# Substitutions in a nanobody designed against thioredoxin

The target was thioredoxin, a small redox protein that reduces disulfides through a pair of active-site cysteines. The site comprised the loop bearing its Trp-Cys-Gly-Pro-Cys motif, the neighbouring loops, and adjoining pieces of helix and strand.

Target sequence: MAGYIELTEQNFEETIKSGVVMVDFWAPWCGPCRMIAPVIDKLAEDYAGKAKICKVNTDEQQDLASKFGIRSIPTIYFYKNGEKVDEMIGAANEQAFKEKIDGLL

Starting nanobody (VHH) sequence: QVQLVESGGGLVQPGGSLRLSCAASGFTFSEYDTYWVRQAPGKGPEWLSHMDREDGSTKYTDSVKGRFTISRDNAKNTLYLQMNSLKPDDTAVYYCVAFKFRDPEGEYWGQGTQVTVSS

Here is the predicted structure of the unmutated complex.
């Protein structure tokens, strides 16, 4: 089991309402999503206890993807205490994710 | 059959410019998200730029933002990377990459073109 939190319609709001949260909107068919998956896993390990690293499978959670207007994946949202404060669209490098998270801690 | 062929690499002095080309065949841009990726010796791949399949909007990693520009020419079926203000740290093999929407096997890479920035 990876160290990230799987988000669904049921736990999304409770998860993002406190702390620093990074949410990766992805799908199994998405090539760039596959390429960053190991980076997401490493971030979940590195930031355990510091930030919540989360994933939303947009194929399984179509209502969530539609609610946020997700049309390109991967799309990464950053939350601080319930407020969306940043986003990244497309594949990105590990350092880029770390800089975003560290700037919000 | 999708094929991507990069060209335009070479040796350039710091501060110089190069334009990389990626000649594509076997696809239409509306079906594929396209990227430029580079790999320096002894380092992992670095995703530089993305062009969205639907509206052609662009994104850049911070290390190249403002210096590199991704573009495309639909008539020539070609993707470009304009690289300005080149630095020694930009030395790498540069790849054109395409991913087909909703197709887990629709991932294509070019052969790469070497860019060397040295005085």
């Amino acid at each position: 089991m990876a160290g990230y939190i799987e988000l669904t319609e049921q736990n999304f709001e409770e998860t993002i309402k406190s702390g620093v949260v990074m949410v990766d909107f992805w799908a199994p068919w998405c090539g760039p999503c596959r390429m960053i998956a190991p980076v997401i896993d490493k971030l979940a390990e590195d930031y355990a206890g510091k930030a919540k690293i989360c994933k939303v499978n947009t194929d399984e959670q179509q209502d969530l993807a539609s609610k946020f207007g997700i049309r390109s994946i991967p799309t990464i949202y950053f939350y601080k205490n319930g407020e969306k404060v940043d986003e990244m669209i497309g594949a990105a490098n590990e350092q880029a994710f770390k800089e975003k998270i560290d700037g919000l801690l | 059959q999708v094929q991507l062929v990069e060209s335009g690499g070479g040796l350039v002095q710091p501060g110089g410019s190069l334009r990389l080309s990626c000649a594509a065949s076997g696809f239409t841009f509306s079906e594929y998200d396209t990227y430029w990726v580079r790999q320096a010796p002894g380092k992992g791949p670095e995703w530089l730029s993305h062009m969205d399949r639907e509206d052609g909007s662009t994104k850049y990693t911070d290390s190249v933002k403002g210096r590199f520009t991704i573009s495309r020419d639909n008539a020539k079926n070609t993707l470009y990377l304009q690289m300005n203000s080149l630095k020694p740290d930009d030395t790498a093999v540069y790849y054109c990459v395409a991913f087909k929407f909703r197709d887990p096997e629709g991932e294509y890479w070019g052969q790469g073109t070497q860019v060397t920035v040295s005085s």

Numbering is sequential along each chain, with no antibody scheme applied. All structures and outcomes here were computed, and none has been checked by experiment.

In the starting model, the binder's CDR3 lay over target Trp29, Gly31 and Pro32 and reached Arg34. CDR2 met target Arg71, Ser72 and Ile89, while the binder's framework residues Trp47 and Trp109 rested against target Met35. Each mutant carried one substitution in the best design so far, called the parent.

## 1. Glu54Arg

Glu54Arg made predicted binding far weaker, and the parent was kept. In CDR2, Glu54 had formed a salt bridge with target Arg71, whereas the mutant could not be placed on the target with confidence. Reversing the charge probably turned an attraction into a repulsion between arginines.

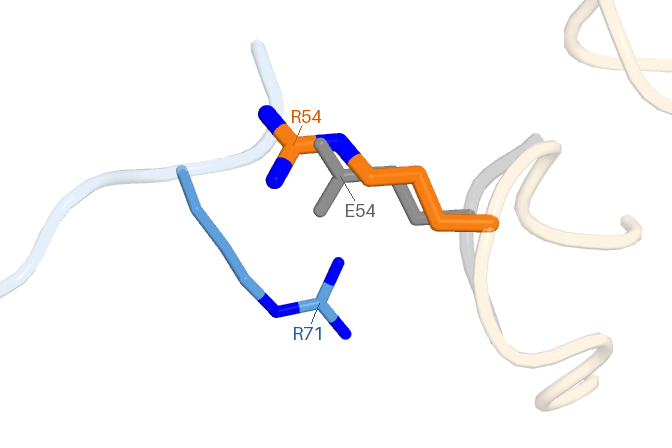
Glu54Arg laid onto the parent's pose near target Arg71, with the old side chain in gray, the new one in orange and the target in blue. The close-ups each come from a single predicted structure, whose polar contacts are dashed; the discussion ignores those that don't recur across predictions.

## 2. Lys100Arg

Lys100Arg badly underperformed the parent in silico and was dropped. Lys100, in CDR3, had no consistent contact with the target, yet the mutant had no reliable binding mode despite keeping the positive charge. The contacts did not explain this result.

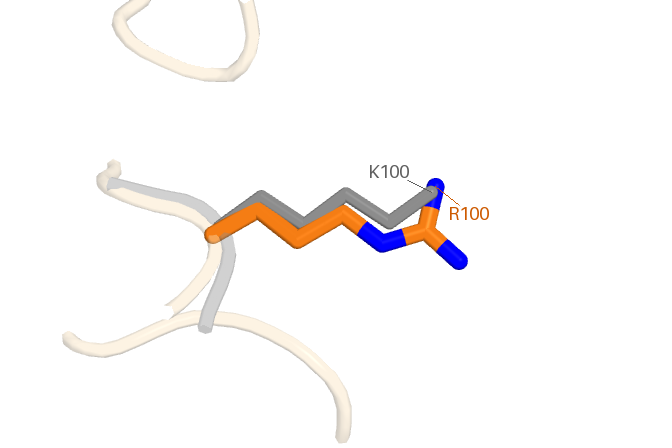
Lys100Arg laid onto the parent's pose, with no target residue close enough to draw.

## 3. Arg102Ser

Arg102Ser was far inferior by the score and was not retained. The long side chain of Arg102, in CDR3, had lain against target Trp29, and with serine no convincing complex emerged. Arginine can offer an indole ring both a broad surface and a positive charge, and serine presumably replaced neither.

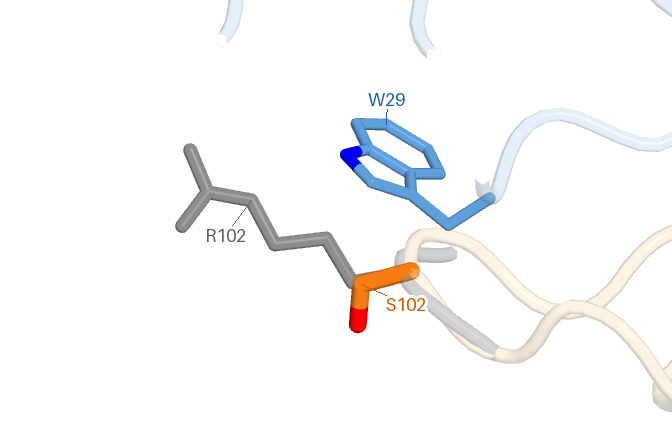
Arg102Ser superposed on the parent's pose beside target Trp29.

## 4. Asp55Ser

Asp55Ser was predicted to be severely damaging, so the parent stood. Asp55, in CDR2, made no persistent target contact in this parent, but the mutant's placement became uncertain. Removing negative charge near target Arg71 may have mattered, although no lost contact established that.

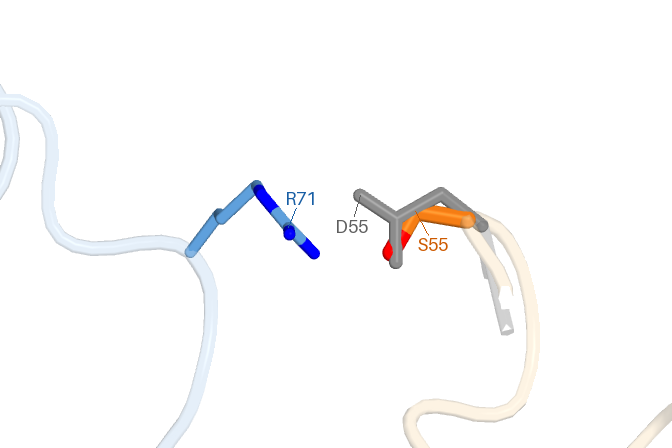
Asp55Ser laid onto the parent's pose, with target Arg71.

## 5. Arg102Tyr

With Arg102Tyr, predicted binding was much weaker, and the substitution was discarded. The parent's contact between this CDR3 position and target Trp29 gave way to an unreliable model of the complex. Since a large aromatic residue failed as serine had, bulk alone seemed insufficient, and arginine's charge or flexible reach may have counted.

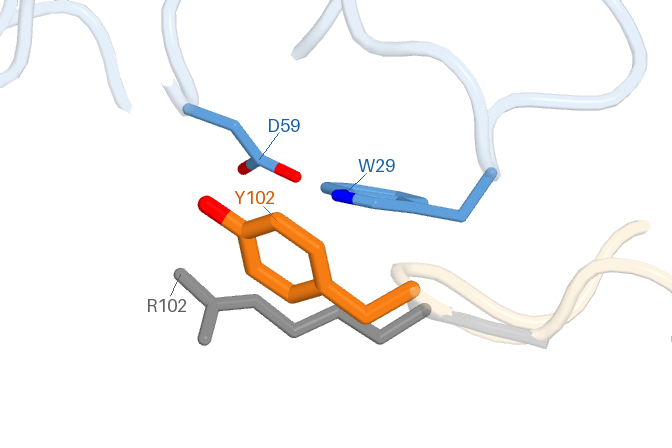
Arg102Tyr superposed on the parent's pose, with target Trp29 and Asp59.

## 6. Tyr35Lys

Tyr35Lys underperformed by a wide margin in silico and was set aside. Tyr35, in CDR1, had rested against target Pro32, while the lysine mutant found no well-defined position on the target. Aromatic rings pair well with proline, and a flexible, charged side chain was probably a poor match for this nonpolar patch.

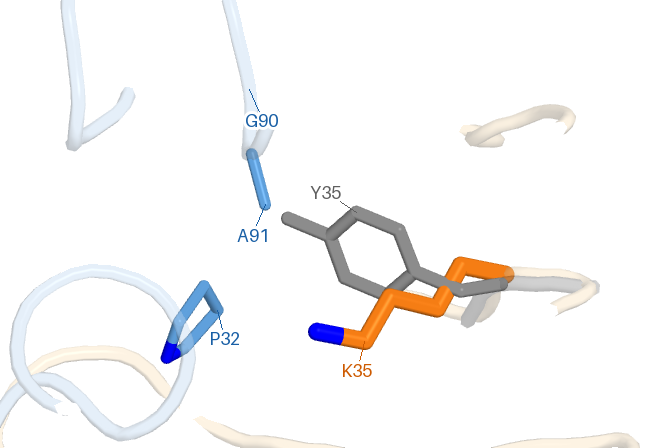
Tyr35Lys laid onto the parent's pose near target Pro32, Gly90 and Ala91.

## 7. Arg102Ala

By the score, Arg102Ala was greatly inferior, and arginine stayed. Alanine removed most of the side chain that had covered target Trp29, and no dependable complex was predicted. With small polar, aromatic and small nonpolar replacements all failing, the preference appeared specific to arginine among the residues tried, whether for the contact itself or for the shape of CDR3.

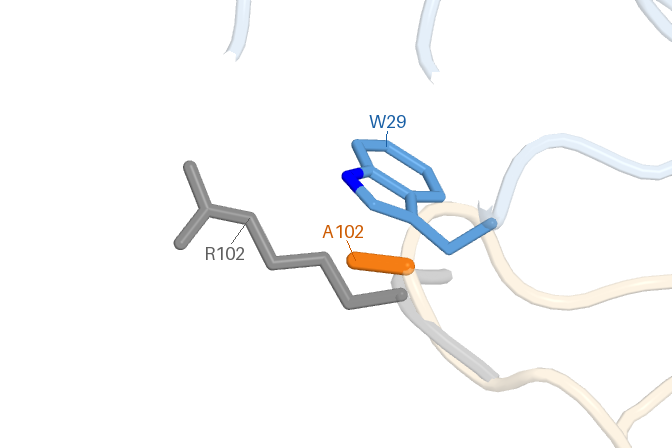
Arg102Ala superposed on the parent's pose next to target Trp29.

## 8. Phe101Leu

Phe101Leu sharply weakened predicted binding and was not carried forward. Phe101, in CDR3, had also leaned on target Trp29, and the mutant could not be docked convincingly. Leucine preserved hydrophobicity, which suggested that the size or flatness of the phenyl ring mattered.

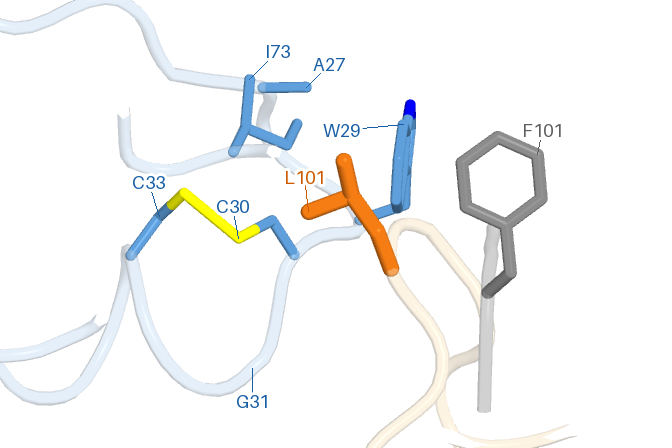
Phe101Leu laid onto the parent's pose, with target residues including Trp29, Cys30, Gly31 and Ile73.

## 9. Phe99Tyr

Phe99Tyr was predicted to be highly damaging, leaving the parent unchanged. Phe99, in CDR3, had sat against target Gly31 and Pro32, and adding a hydroxyl left the binding mode in doubt. There may have been no room for the extra oxygen, or no partner to satisfy it once buried.

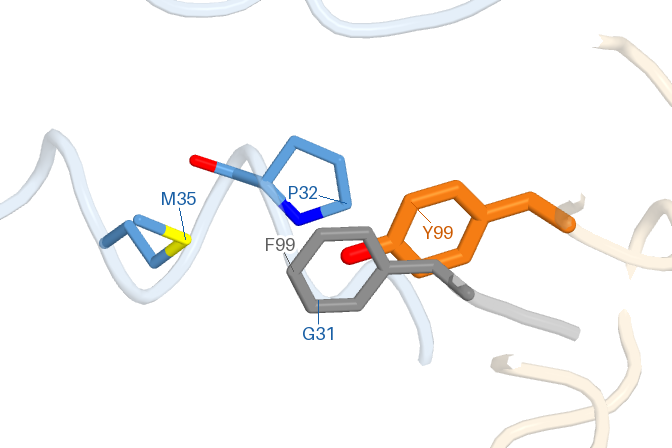
Phe99Tyr with target Gly31, Pro32 and Met35.

## 10. Glu107Asn

Glu107Asn outperformed the starting design in silico and became the parent. In CDR3, Glu107 had formed a salt bridge with target Arg34, whereas Asn107 hydrogen-bonded to the backbone of target Trp29 and Gly31. An amide can donate hydrogen bonds where a carboxylate cannot, which may have suited the active-site loop better.

The interface also adjusted elsewhere. Binder Asp33 gained a hydrogen bond to target Ser72, binder Tyr35 gained one to the backbone of target Ala91, and binder Trp47 came against target Pro32. Binder Phe99 lost its contact with target Gly31. The benefit may therefore have come partly from a resettling of the whole nanobody.

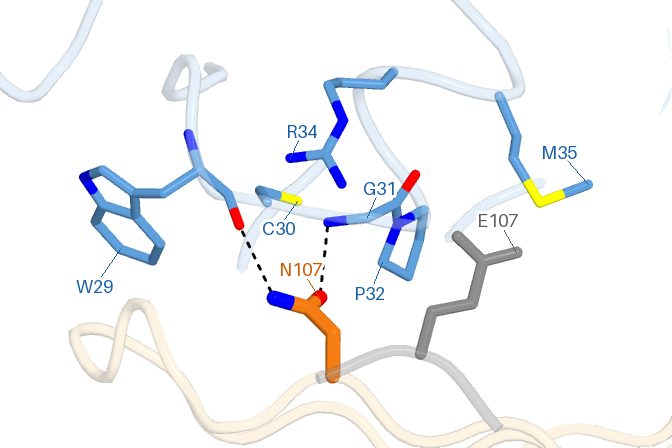
Glu107Asn with target residues including Trp29, Gly31, Pro32 and Arg34.

## 11. Lys59Tyr

Predicted binding was stronger with Lys59Tyr, which was carried forward alongside Asn107. Lys59, in CDR2, had hydrogen-bonded to the backbone of target Ile89, but Tyr59 made no lasting target contact. Instead, binder His50 took up a hydrogen bond to that backbone and settled against target Gly90, and binder Tyr35 gained contact with target Pro32. The advantage seemed indirect, perhaps because removing lysine let His50 approach the target.

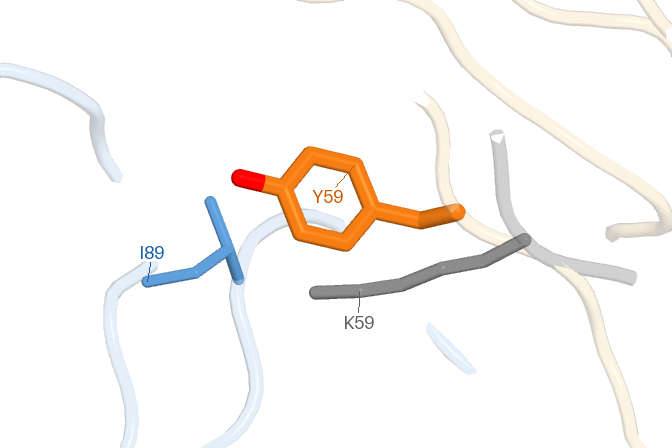
Lys59Tyr with target Ile89.

## 12. Asp55Tyr

Asp55Tyr was inferior by the score and was rejected. In this parent, Asp55 of CDR2 formed a salt bridge with target Arg71, and tyrosine put no stable contact in its place. Together with the earlier serine mutant, this suggested that negative charge here helped to complement the target's arginine.

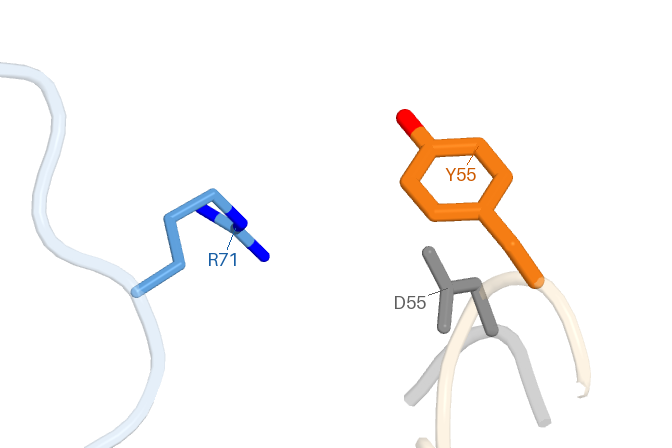
Asp55Tyr with target Arg71.

## 13. His50Arg

His50Arg was predicted to be advantageous and joined Tyr59 and Asn107 in the parent. In CDR2, His50 had touched target Gly90 and hydrogen-bonded to the backbone of Ile89. Arg50 gave up that bond, lay along both residues and hydrogen-bonded to target Ser72. Its greater length probably let it span these two segments of the site. Meanwhile, binder Phe101 exchanged its contact with target Trp29 for one with Ile70.

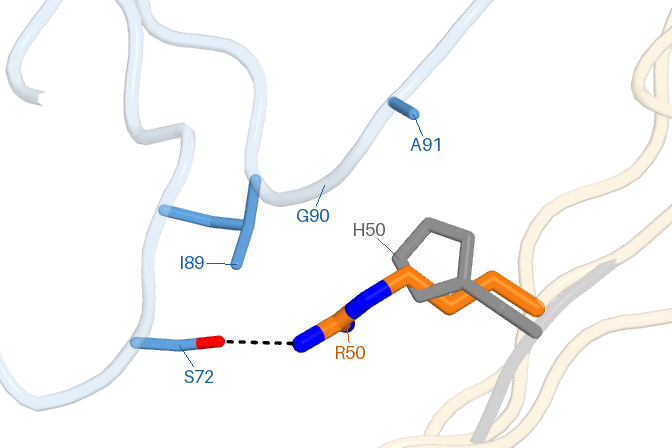
His50Arg with target Ser72, Ile89, Gly90 and Ala91.

## 14. Phe101Thr

Phe101Thr left predicted binding far weaker and was dropped. Phe101 had fitted against target Ile70, Arg71, Ser72 and Ile73, whereas threonine only grazed Trp29, Arg71, Ser72 and Ile73. Binder Pro104 also lost contact with target Trp29. A close approach of like charges between binder Arg53 and target Arg71 disappeared, but any relief was evidently too small. The short, polar side chain probably left this part of the interface underfilled.

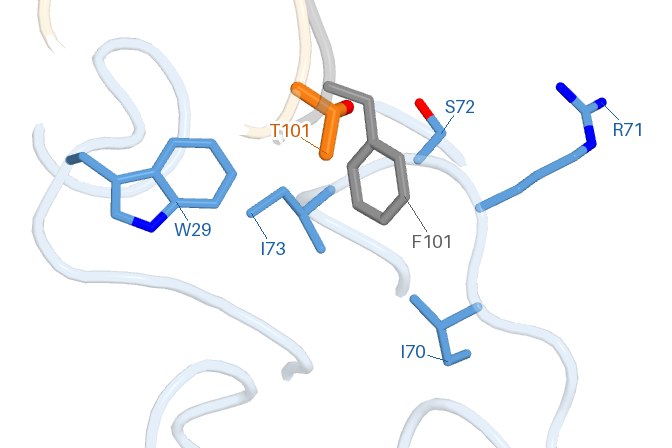
Phe101Thr with target Trp29, Ile70, Arg71, Ser72 and Ile73.

## 15. Phe101Leu

Made in the current parent, Phe101Leu underperformed in silico, and phenylalanine was retained. Leucine kept the contacts with target Arg71, Ser72 and Ile73 but met Trp29 in place of Ile70. The penalty was smaller than with threonine, consistent with hydrophobic bulk doing part of the ring's job. It was also smaller than for the same substitution in the starting design, perhaps because the revised interface held the nanobody more securely in the model.

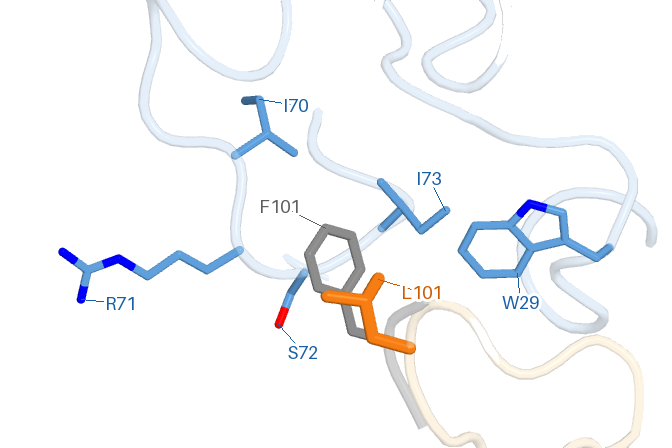
Phe101Leu with target Trp29, Ile70, Arg71, Ser72 and Ile73.

## 16. Arg50Phe

Arg50Phe proved far inferior by the score and was not adopted. Arg50 had hydrogen-bonded to target Ser72 while covering Ile89 and Gly90, and the mutant yielded no trustworthy arrangement of the two proteins. Both histidine and arginine had made a hydrogen bond from this position, so a rigid ring with no polar group was probably ill suited to it.

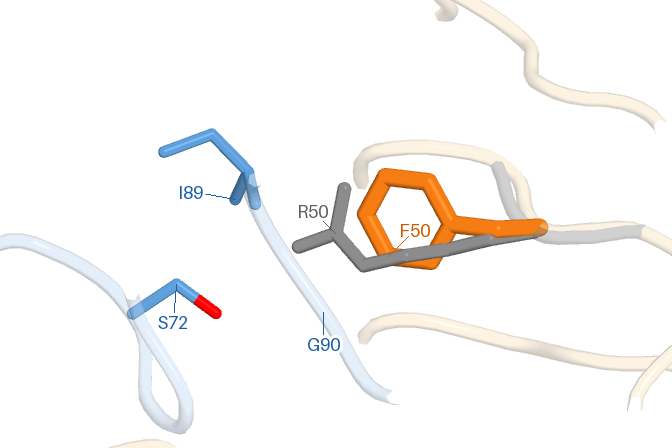
Arg50Phe laid onto the parent's pose near target Ser72, Ile89 and Gly90.

## The resulting design

The best design combined His50Arg, Lys59Tyr and Glu107Asn. It far outperformed the starting nanobody in silico, and its interface was predicted with confidence.

Final sequence: QVQLVESGGGLVQPGGSLRLSCAASGFTFSEYDTYWVRQAPGKGPEWLSRMDREDGSTYYTDSVKGRFTISRDNAKNTLYLQMNSLKPDDTAVYYCVAFKFRDPEGNYWGQGTQVTVSS

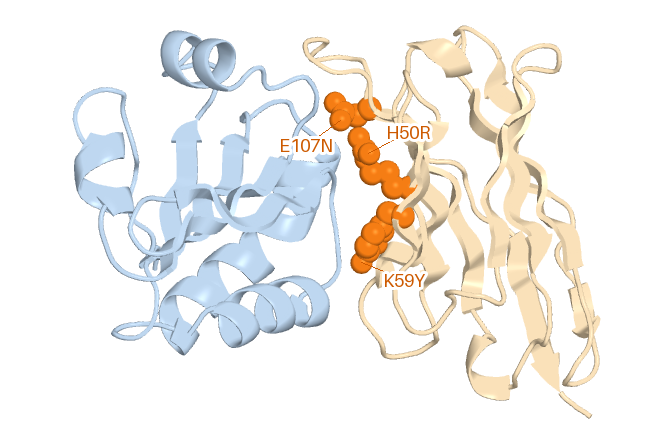
The whole final complex, with the target in pale blue, the binder in pale orange and the side chains that differ from the start as orange spheres.

## What this target wants from a binder

Around the active site, the predictions favored aromatic side chains. Binder Phe99 covered target Trp29, Cys30, Pro32 and Ile73, binder Phe101 lay along target Ile70 to Ile73, and binder Tyr35 met target Pro32, Gly90 and Ala91. The binder's Trp47 and Trp109 extended this surface over target Met35, although neither was varied.

They also favored polar groups able to reach the target's backbone or a hydroxyl: an amide at binder position 107 for the active-site loop, and a long hydrogen-bond donor at position 50 for target Ser72. Near target Arg71, acids were preferred at binder positions 54 and 55, with Asp52 and Glu54 forming the salt bridges in the final model. Tyrosine was preferred to lysine at binder position 59, apparently through its effect on neighbours.

The changes to avoid in the binder, by these predictions, were removing the acids at 54 or 55, shrinking Phe101, adding a hydroxyl to Phe99, and placing lysine at 35 or phenylalanine at 50. Lys100 and Arg102 also tolerated none of the replacements tried in the starting design, though neither was among the final contacts, so lying outside the modelled interface was no assurance that a residue was free to change.